Q: The target is an HTH arsR-type domain-containing protein from Bacteroidota, and the binder is a 92-residue minibinder.

Target: MRKTKVTFDNEKLHVSCELMRALAHPLRLKILEFIDMNDCIHVNKIYNTLNLEQSITSQHLRILRLAGVVEANRDGKYIHYTINYDIVEKAKRAVNRFLGK

Starting design: NILEEFKQRLLNLSDQVKNGEKSPEEALEELRKIIKEMPFKGVSKKDADEFGNDLLDFVNKHIPKSEKDVRKVLRDIIFVVAILLLAQALAQ

Modelled complex:
């Protein structure tokens, strides 16, 4: 029997509407996939590799950061992004369970 | 649930491409049609137009050229719809 409760009463794992809305964009999912594959990446590599405008990429990264999905870290004069895997994995499990997987 | 129906339509479309029942171009046209119907159902009206336009922009900017590319786009869109279904359930 799968857990059918999508509200997640456990306060340790909060999958909020705001978190889901931050993840509900195909470009943001591609950005996350790219960061995941590269372990830690400067923003200019993100938009150059994905062929996105810098301003669009920065806007999407800001949305992800404000939702807690990624963290921005200063590495000298560059800013690089890492994924908060605890939050992302919980969200992925909730979605997969919702899909019946 | 309306979003569940759209999820099933997208899954069926992905299967049709995999099985050769639809060409990549036919599948993209059907995908665009589904996305246009989806923004007016299963999400708040305020967010529906913005979301639908973002999805259409994504599909139009990434014009897939092969069956594999189309199925990858479909998989991404299905995952986004699943996220919206979960967000809708959490908002209740």
């Amino acid at each position: 029997m799968r857990k059918t409760k999508v509200t997640f009463d456990n306060e340790k794992l909060h999958v909020s509407c705001e978190l889901m809305r931050a993840l509900a964009h195909p470009l943001r999912l591609k950005i996350l996939e790219f960061i995941d594959m590269n372990d830690c990446i400067h923003v200019n590599k993100i938009y150059n590799t994905l062929n996105l405008e810098q301003s669009i990429t920065s806007q999407h990264l800001r949305i992800l950061r404000l939702a807690g999905v990624v963290e921005a870290n200063r590495d000298g004069k560059y800013i690089h992004y890492t994924i908060n895997y605890d939050i992302v994995e919980k969200a992925k499990r909730a979605v997969n369970r919702f899909l019946g997987k | 649930n309306i979003l569940e129906e759209f999820k099933q339509r997208l899954l069926n479309l992905s299967d049709q491409v995999k099985n050769g029942e639809k060409s990549p171009e036919e599948a993209l046209e059907e995908l665009r049609k589904i996305i246009k119907e989806m923004p007016f159902k299963g999400v708040s009206k305020k967010d529906a137009d913005e979301f639908g336009n973002d999805l259409l922009d994504f599909v139009n900017k990434h014009i897939p050229k092969s069956e594999k590319d189309v199925r990858k786009v479909l998989r991404d869109i299905i995952f986004v719809v699943a996220i919206l279904l979960l967000a809708q359930a959490l908002a209740q």

How does the binder sit?

A: Its third helix meets target residues Ala24 to Lys30, while its fourth lays nonpolar side chains across target Met20, Ala24, Val95, Phe98 and Leu99. All structures here, and all gains or losses in binding, are computed rather than measured. Each trial makes substitutions in the template, the best binder so far.

Q: Are asparagine in place of Glu4, isoleucine in place of Asp76 and alanine in place of Leu85 harmful or helpful?

A: Harmful, the predictions suggest. Only Leu85 has a steady contact beforehand, with target Phe98, and the variant cannot be placed reliably enough to say why.

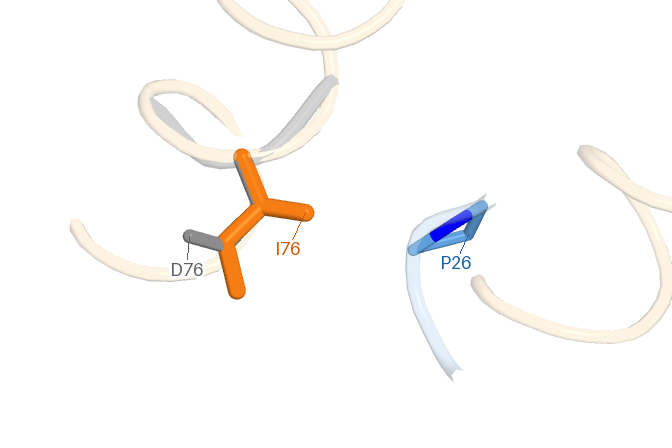
Isoleucine in place of Asp76, overlaid on the template's pose near target Pro26, with the old side chain gray, the new orange and the target blue. Each close-up shows one of several predicted models, with close polar atoms joined by dashes; the discussion ignores those that don't recur across predictions.

Q: Do alanine in place of Phe58 and isoleucine in place of both Ala82 and Leu86 impair binding?

A: Yes, predicted binding is impaired. The pose is uncertain, but removing the ring that covers target Pro26, Leu27 and Lys30 may contribute.

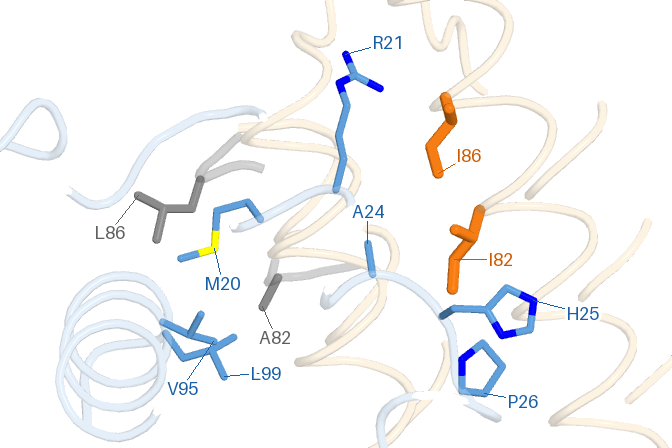
Isoleucines in place of Ala82 and Leu86, overlaid near target Met20, Val95 and Leu99.

Q: Evaluate histidine in place of Lys7, glycine in place of Leu55 and alanine in place of Phe79: better, worse or equivalent?

A: Worse, as modelled, with no dependable pose. Leu55 and Phe79 cover target Pro26, Leu29 and Val95, which such small replacements probably cannot do.

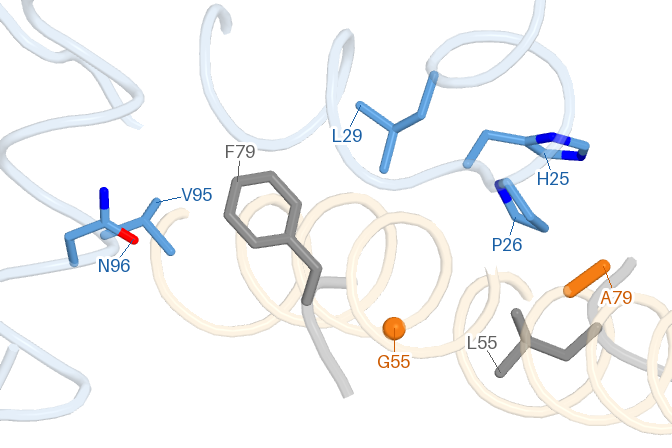
Binder Gly55 and Ala79, overlaid near target Pro26, Leu29 and Val95.

Q: Do aspartate in place of Glu4, tyrosine in place of Phe79, alanine in place of Ile83 and phenylalanine in place of Leu90 improve or worsen binding?

A: They worsen predicted binding. Phe79 and Ile83 share a nonpolar patch around target Val95, but their replacements' contacts are uncertain.

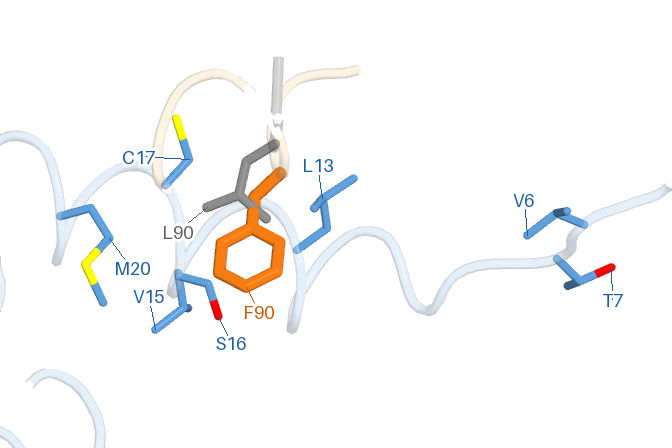
Phenylalanine in place of Leu90, near target Val15 and Met20.

Q: Are tyrosine in place of Phe51, glutamate in place of Asp69 and isoleucine in place of Ala89 harmful or helpful?

A: Helpful, by prediction, and this becomes the template. Ile89 reaches target Phe98 and binder Leu11 gains target Leu99, so added nonpolar contact may be responsible. Tyr51 only grazes target Ala24, where phenylalanine packed.

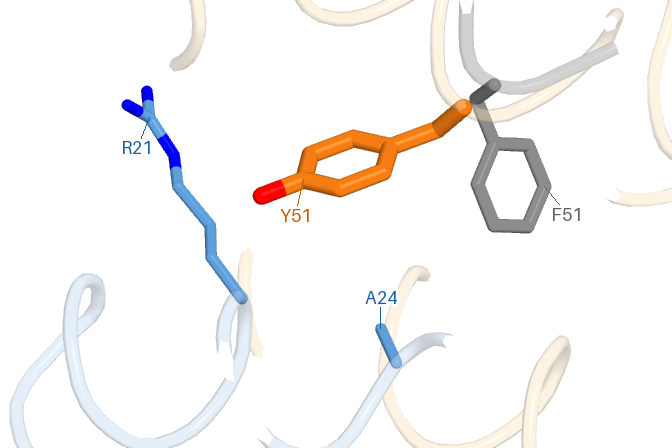
Tyrosine in place of Phe51, near target Arg21 and Ala24.

Q: Do tyrosine in place of Ser14, threonine in place of Val80 and phenylalanine in place of Leu90 impair binding?

A: Yes, computed binding falls. Phe90 settles against target Met20, but position 80 loses target His25 and Leu29, and binder Leu11 loses target Leu99. No single substitution can be blamed.

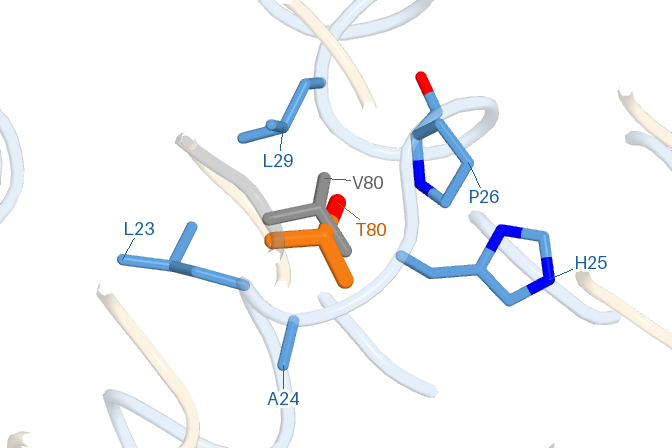
Threonine in place of Val80, near target Ala24 and Pro26.

Q: Evaluate aspartate in place of Glu50, phenylalanine in place of Tyr51, tyrosine in place of Phe58 and glutamate in place of Leu84.

A: A far worse binder, by prediction, with no reliable pose. Leu84 rests on target Ala24, where burying a charge could be costly.

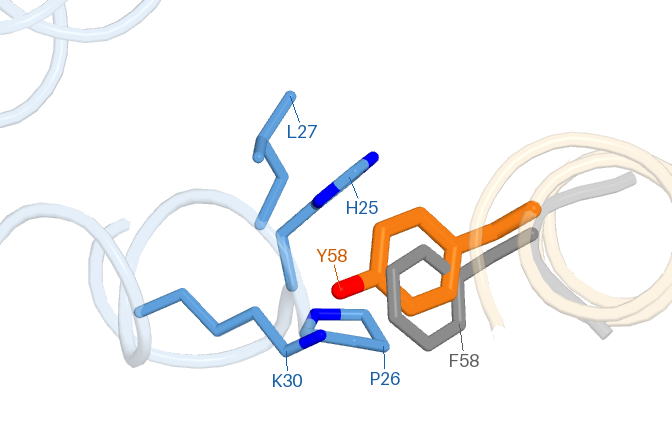
Tyrosine in place of Phe58, near target Pro26, Leu27 and Lys30.

Q: Do phenylalanine in place of Lys7, tyrosine in place of Asp54, methionine in place of Leu55 and tryptophan in place of Leu86 improve or worsen binding?

A: They greatly worsen modelled binding. The pose is unresolved, but phenylalanine cannot keep Lys7's hydrogen bond to the target's Phe98 backbone, and tryptophan may crowd target Ala94 and Val95.

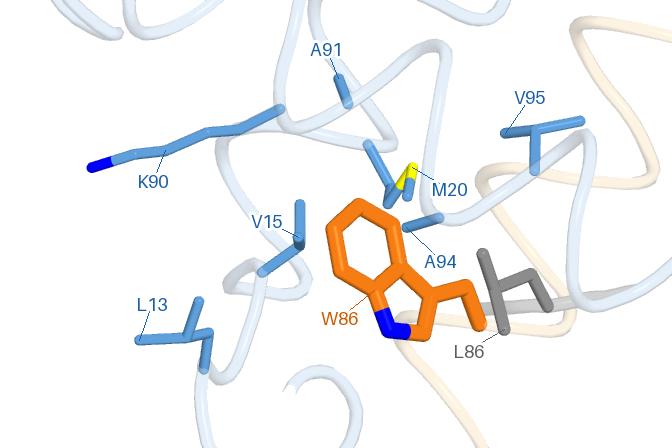
Tryptophan in place of Leu86, overlaid near target Ala94 and Val95.

Q: Are isoleucine in place of both Met38 and Leu56 and phenylalanine in place of Leu90 harmful or helpful?

A: Harmful, by prediction, and the contacts don't explain it. Only Leu90 even brushes the target, and the variant's placement is unclear.

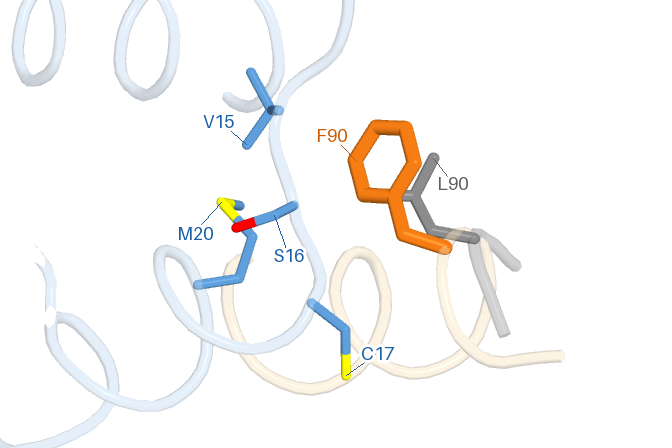
Phenylalanine in place of Leu90, near target Cys17 and Met20.

Q: Do leucine in place of Phe58, lysine in place of Phe79 and glutamine in place of Leu85 impair binding?

A: Yes, predicted binding drops sharply. No trustworthy pose emerges, but lysine and glutamine plausibly suit nonpolar target Val95 and Phe98 less than the side chains they replace.

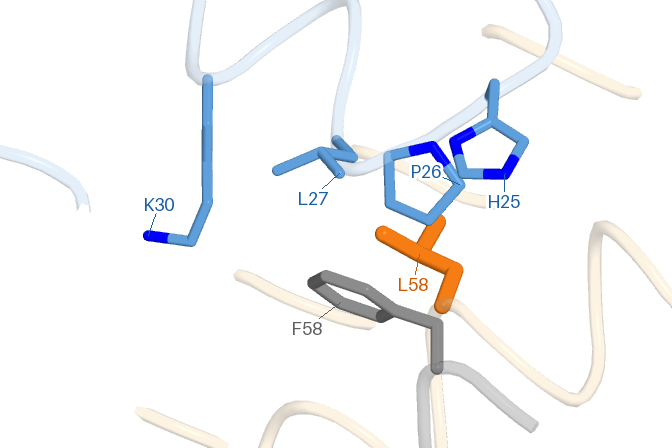
Leucine in place of Phe58, overlaid near target Pro26 and Leu27.

Q: Evaluate asparagine in place of Glu4, isoleucine in place of Asp76, threonine in place of Val80 and serine in place of Ile83.

A: A far better binder, as computed, and the new template. Aspartate only skimmed target Leu29, whereas Ile76 packs against it and target Pro26, a likely better match for that nonpolar surface. Thr80 and Ser83 both keep target Ala24, though they lose target Leu29 and Met20 respectively. Three of these substitutions appeared in losing trials, so context seems to matter.

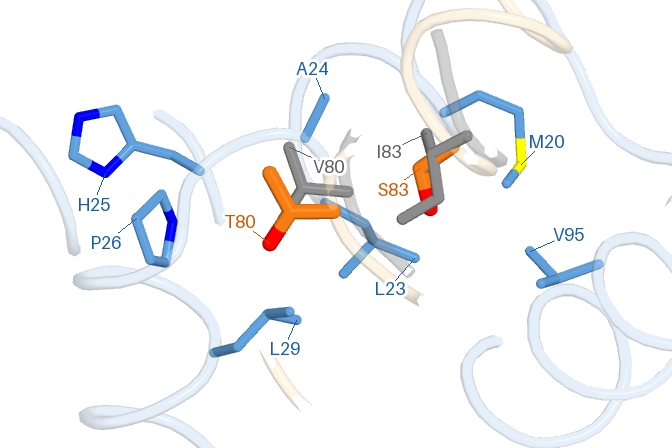
Threonine and serine in place of Val80 and Ile83, near target Leu23, Ala24 and Pro26.

Q: Do proline in place of Lys41, alanine in place of Leu85 and phenylalanine in place of Leu90 improve or worsen binding?

A: They improve predicted binding, and all carry forward. Phe90 trades target Val6 and Val15 for Met20, often a good partner for aromatic rings. Ala85 still meets target Phe98, and Pro41 makes no steady contact. Binder Asp54 gains a hydrogen bond to target His25, while binder His62 loses one to target Lys30.

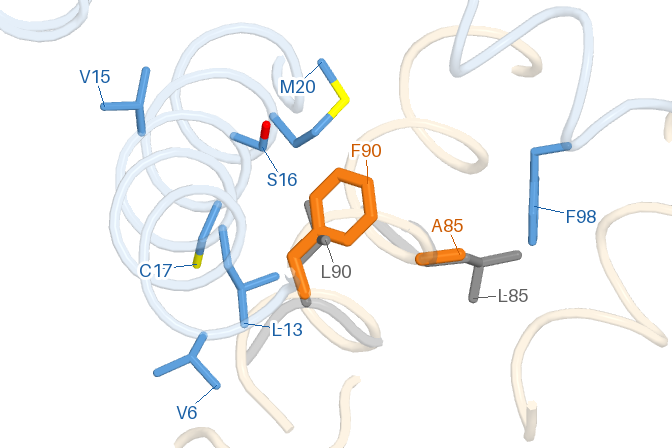
Alanine and phenylalanine in place of Leu85 and Leu90, near target Met20 and Phe98.

Q: Are proline in place of Lys7, aspartate in place of Phe90 and isoleucine in place of Ala91 harmful or helpful?

A: Very harmful, as modelled. The binder shifts, with Asp90 and Ile91 beside target Lys12. Losing Lys7's hydrogen bond and Phe90's packing probably hurts, and proline may disturb the first helix.

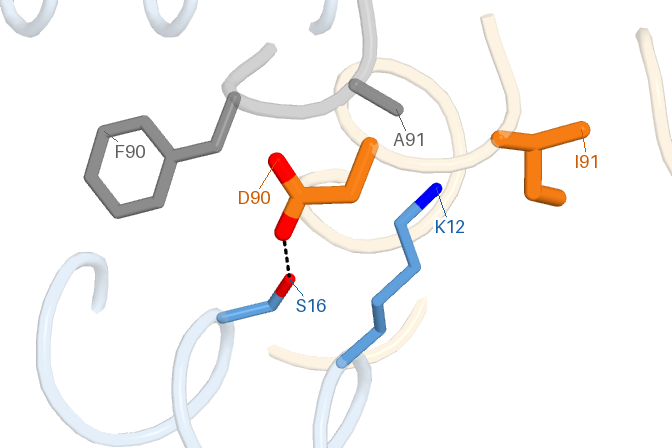
Binder Asp90 and Ile91 near target Lys12 and Ser16, with the template overlaid on the new pose.

Q: Do tyrosine in place of both Phe58 and Phe90, threonine in place of Leu86 and valine in place of Ile89 impair binding?

A: No, predicted binding is about the same, and the template stays. Thr86 loses target Val95 and Phe98, but both tyrosines keep much of the aromatic packing and binder Ala91 gains target Cys17, perhaps compensating.

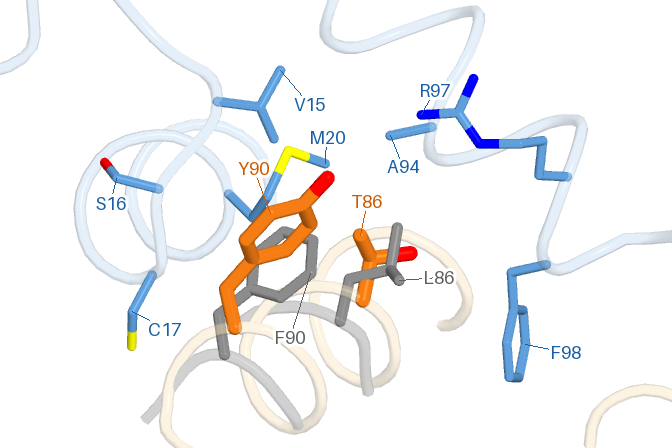
Threonine and tyrosine in place of Leu86 and Phe90, near target Cys17, Met20 and Ala94.

Q: Evaluate tyrosine in place of Leu11, tryptophan in place of Phe58 and phenylalanine in place of Ile76.

A: Far worse, by prediction. Trp58 retains only target Pro26 and Phe76 only target Leu29, suggesting the larger side chains fit poorly. New polar contacts, including Tyr11's hydrogen bond to target Lys101, do not rescue it.

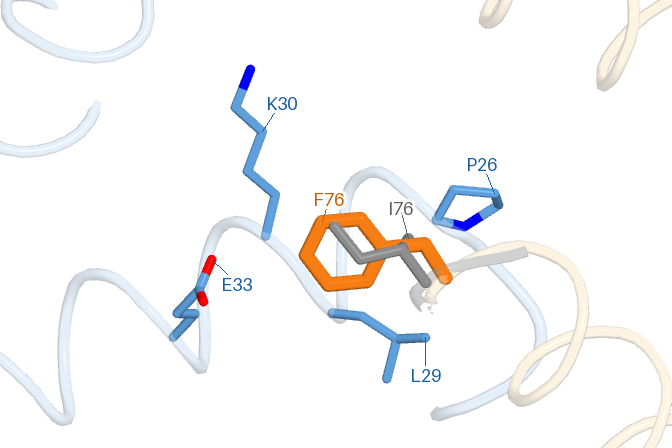
Phenylalanine in place of Ile76, near target Pro26, Leu29 and Lys30.

Q: Do isoleucine in place of Ser83, tyrosine in place of Leu84 and leucine in place of Phe90 improve or worsen binding?

A: Neither; the prediction looks neutral, so the template stands. Ile83 adds target Met20, Leu29 and Val95, but binder Phe79 loses target Leu29 and Lys92, and position 90 loses target Met20. These may cancel out.

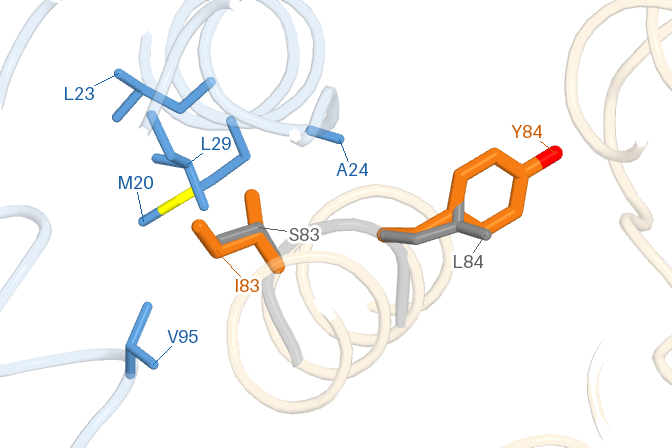
Isoleucine and tyrosine in place of Ser83 and Leu84, near target Met20, Leu23 and Ala24.

Q: Are leucine in place of both Phe58 and Ala82 and isoleucine in place of Arg75 harmful or helpful?

A: Very harmful, as computed, leaving no credible pose. Phe58's ring is gone, and leucine may be too large where Ala82 meets target Phe98 and Leu99.

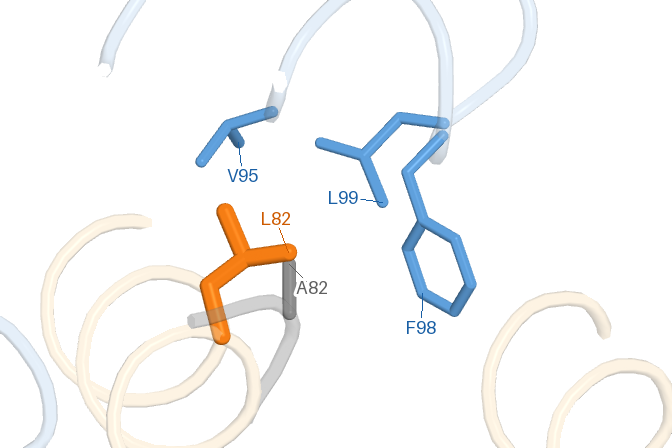
Leucine in place of Ala82, overlaid near target Val95, Phe98 and Leu99.

Q: Do valine in place of both Tyr51 and Ala82 and alanine in place of Leu86 impair binding?

A: Yes, predicted binding suffers badly. Val51 loses the hydrogen bond that Tyr51 now makes to the target's Ala24 backbone, Ala86 keeps only target Met20, and binder Lys7 releases target Phe98. That probably outweighs Val82 reaching target Val95.

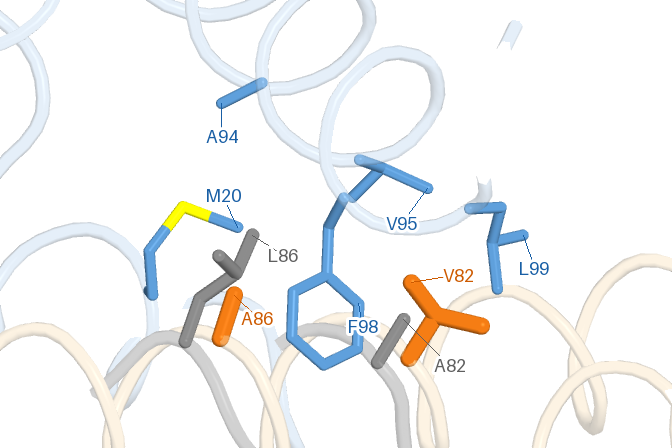
Valine and alanine in place of Ala82 and Leu86, near target Met20, Val95 and Phe98.

Q: Evaluate methionine in place of Tyr51, leucine in place of Asp54, tryptophan in place of Thr80 and serine in place of Phe90.

A: Far worse, as modelled, with no settled pose. The side chains that hydrogen-bond to target Ala24 and His25 are gone, as is Phe90's ring, and tryptophan probably overfills Thr80's space.

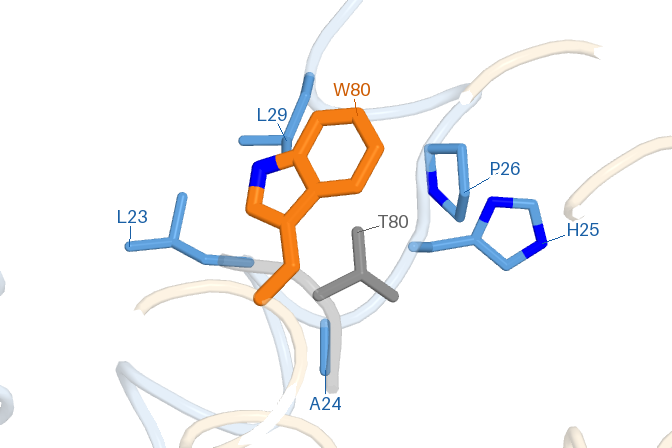
Tryptophan in place of Thr80, near target Ala24, His25 and Pro26.

Q: Which design is best overall?

A: The template carrying Asn4, Pro41, Tyr51, Glu69, Ile76, Thr80, Ser83, Ala85, Ile89 and Phe90. It is predicted to bind far better than the start, with a confidently modelled interface.

Final design: NILNEFKQRLLNLSDQVKNGEKSPEEALEELRKIIKEMPFPGVSKKDADEYGNDLLDFVNKHIPKSEKEVRKVLRIIIFTVASLALAQIFAQ

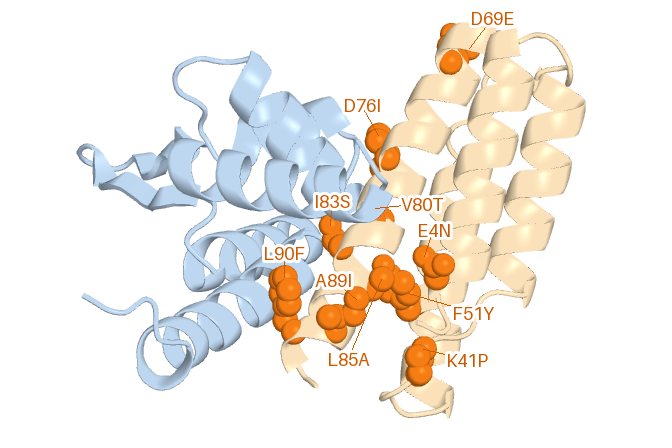
The final complex, with the target pale blue, the binder pale orange and substituted side chains as orange spheres.

Q: What does this target want from a binder?

A: The predictions favor a mostly nonpolar face, though grouped substitutions make each position's role an inference. Binder Leu55, an aromatic ring at 58 and Ile76 cover the target from Pro26 to Lys30. Binder Phe79 and Leu86 flank target Val95, and a ring or leucine at 90 covers target Ser16 and Cys17. Binder Lys7, Tyr51 and Asp54 add hydrogen bonds. Compact side chains are favored at binder positions 80 and 82, while 83 accepts serine or isoleucine.

The predictions disfavor designs with charges at binder positions 79, 84 or 90, tryptophan at 58, 80 or 86, or no ring at 58.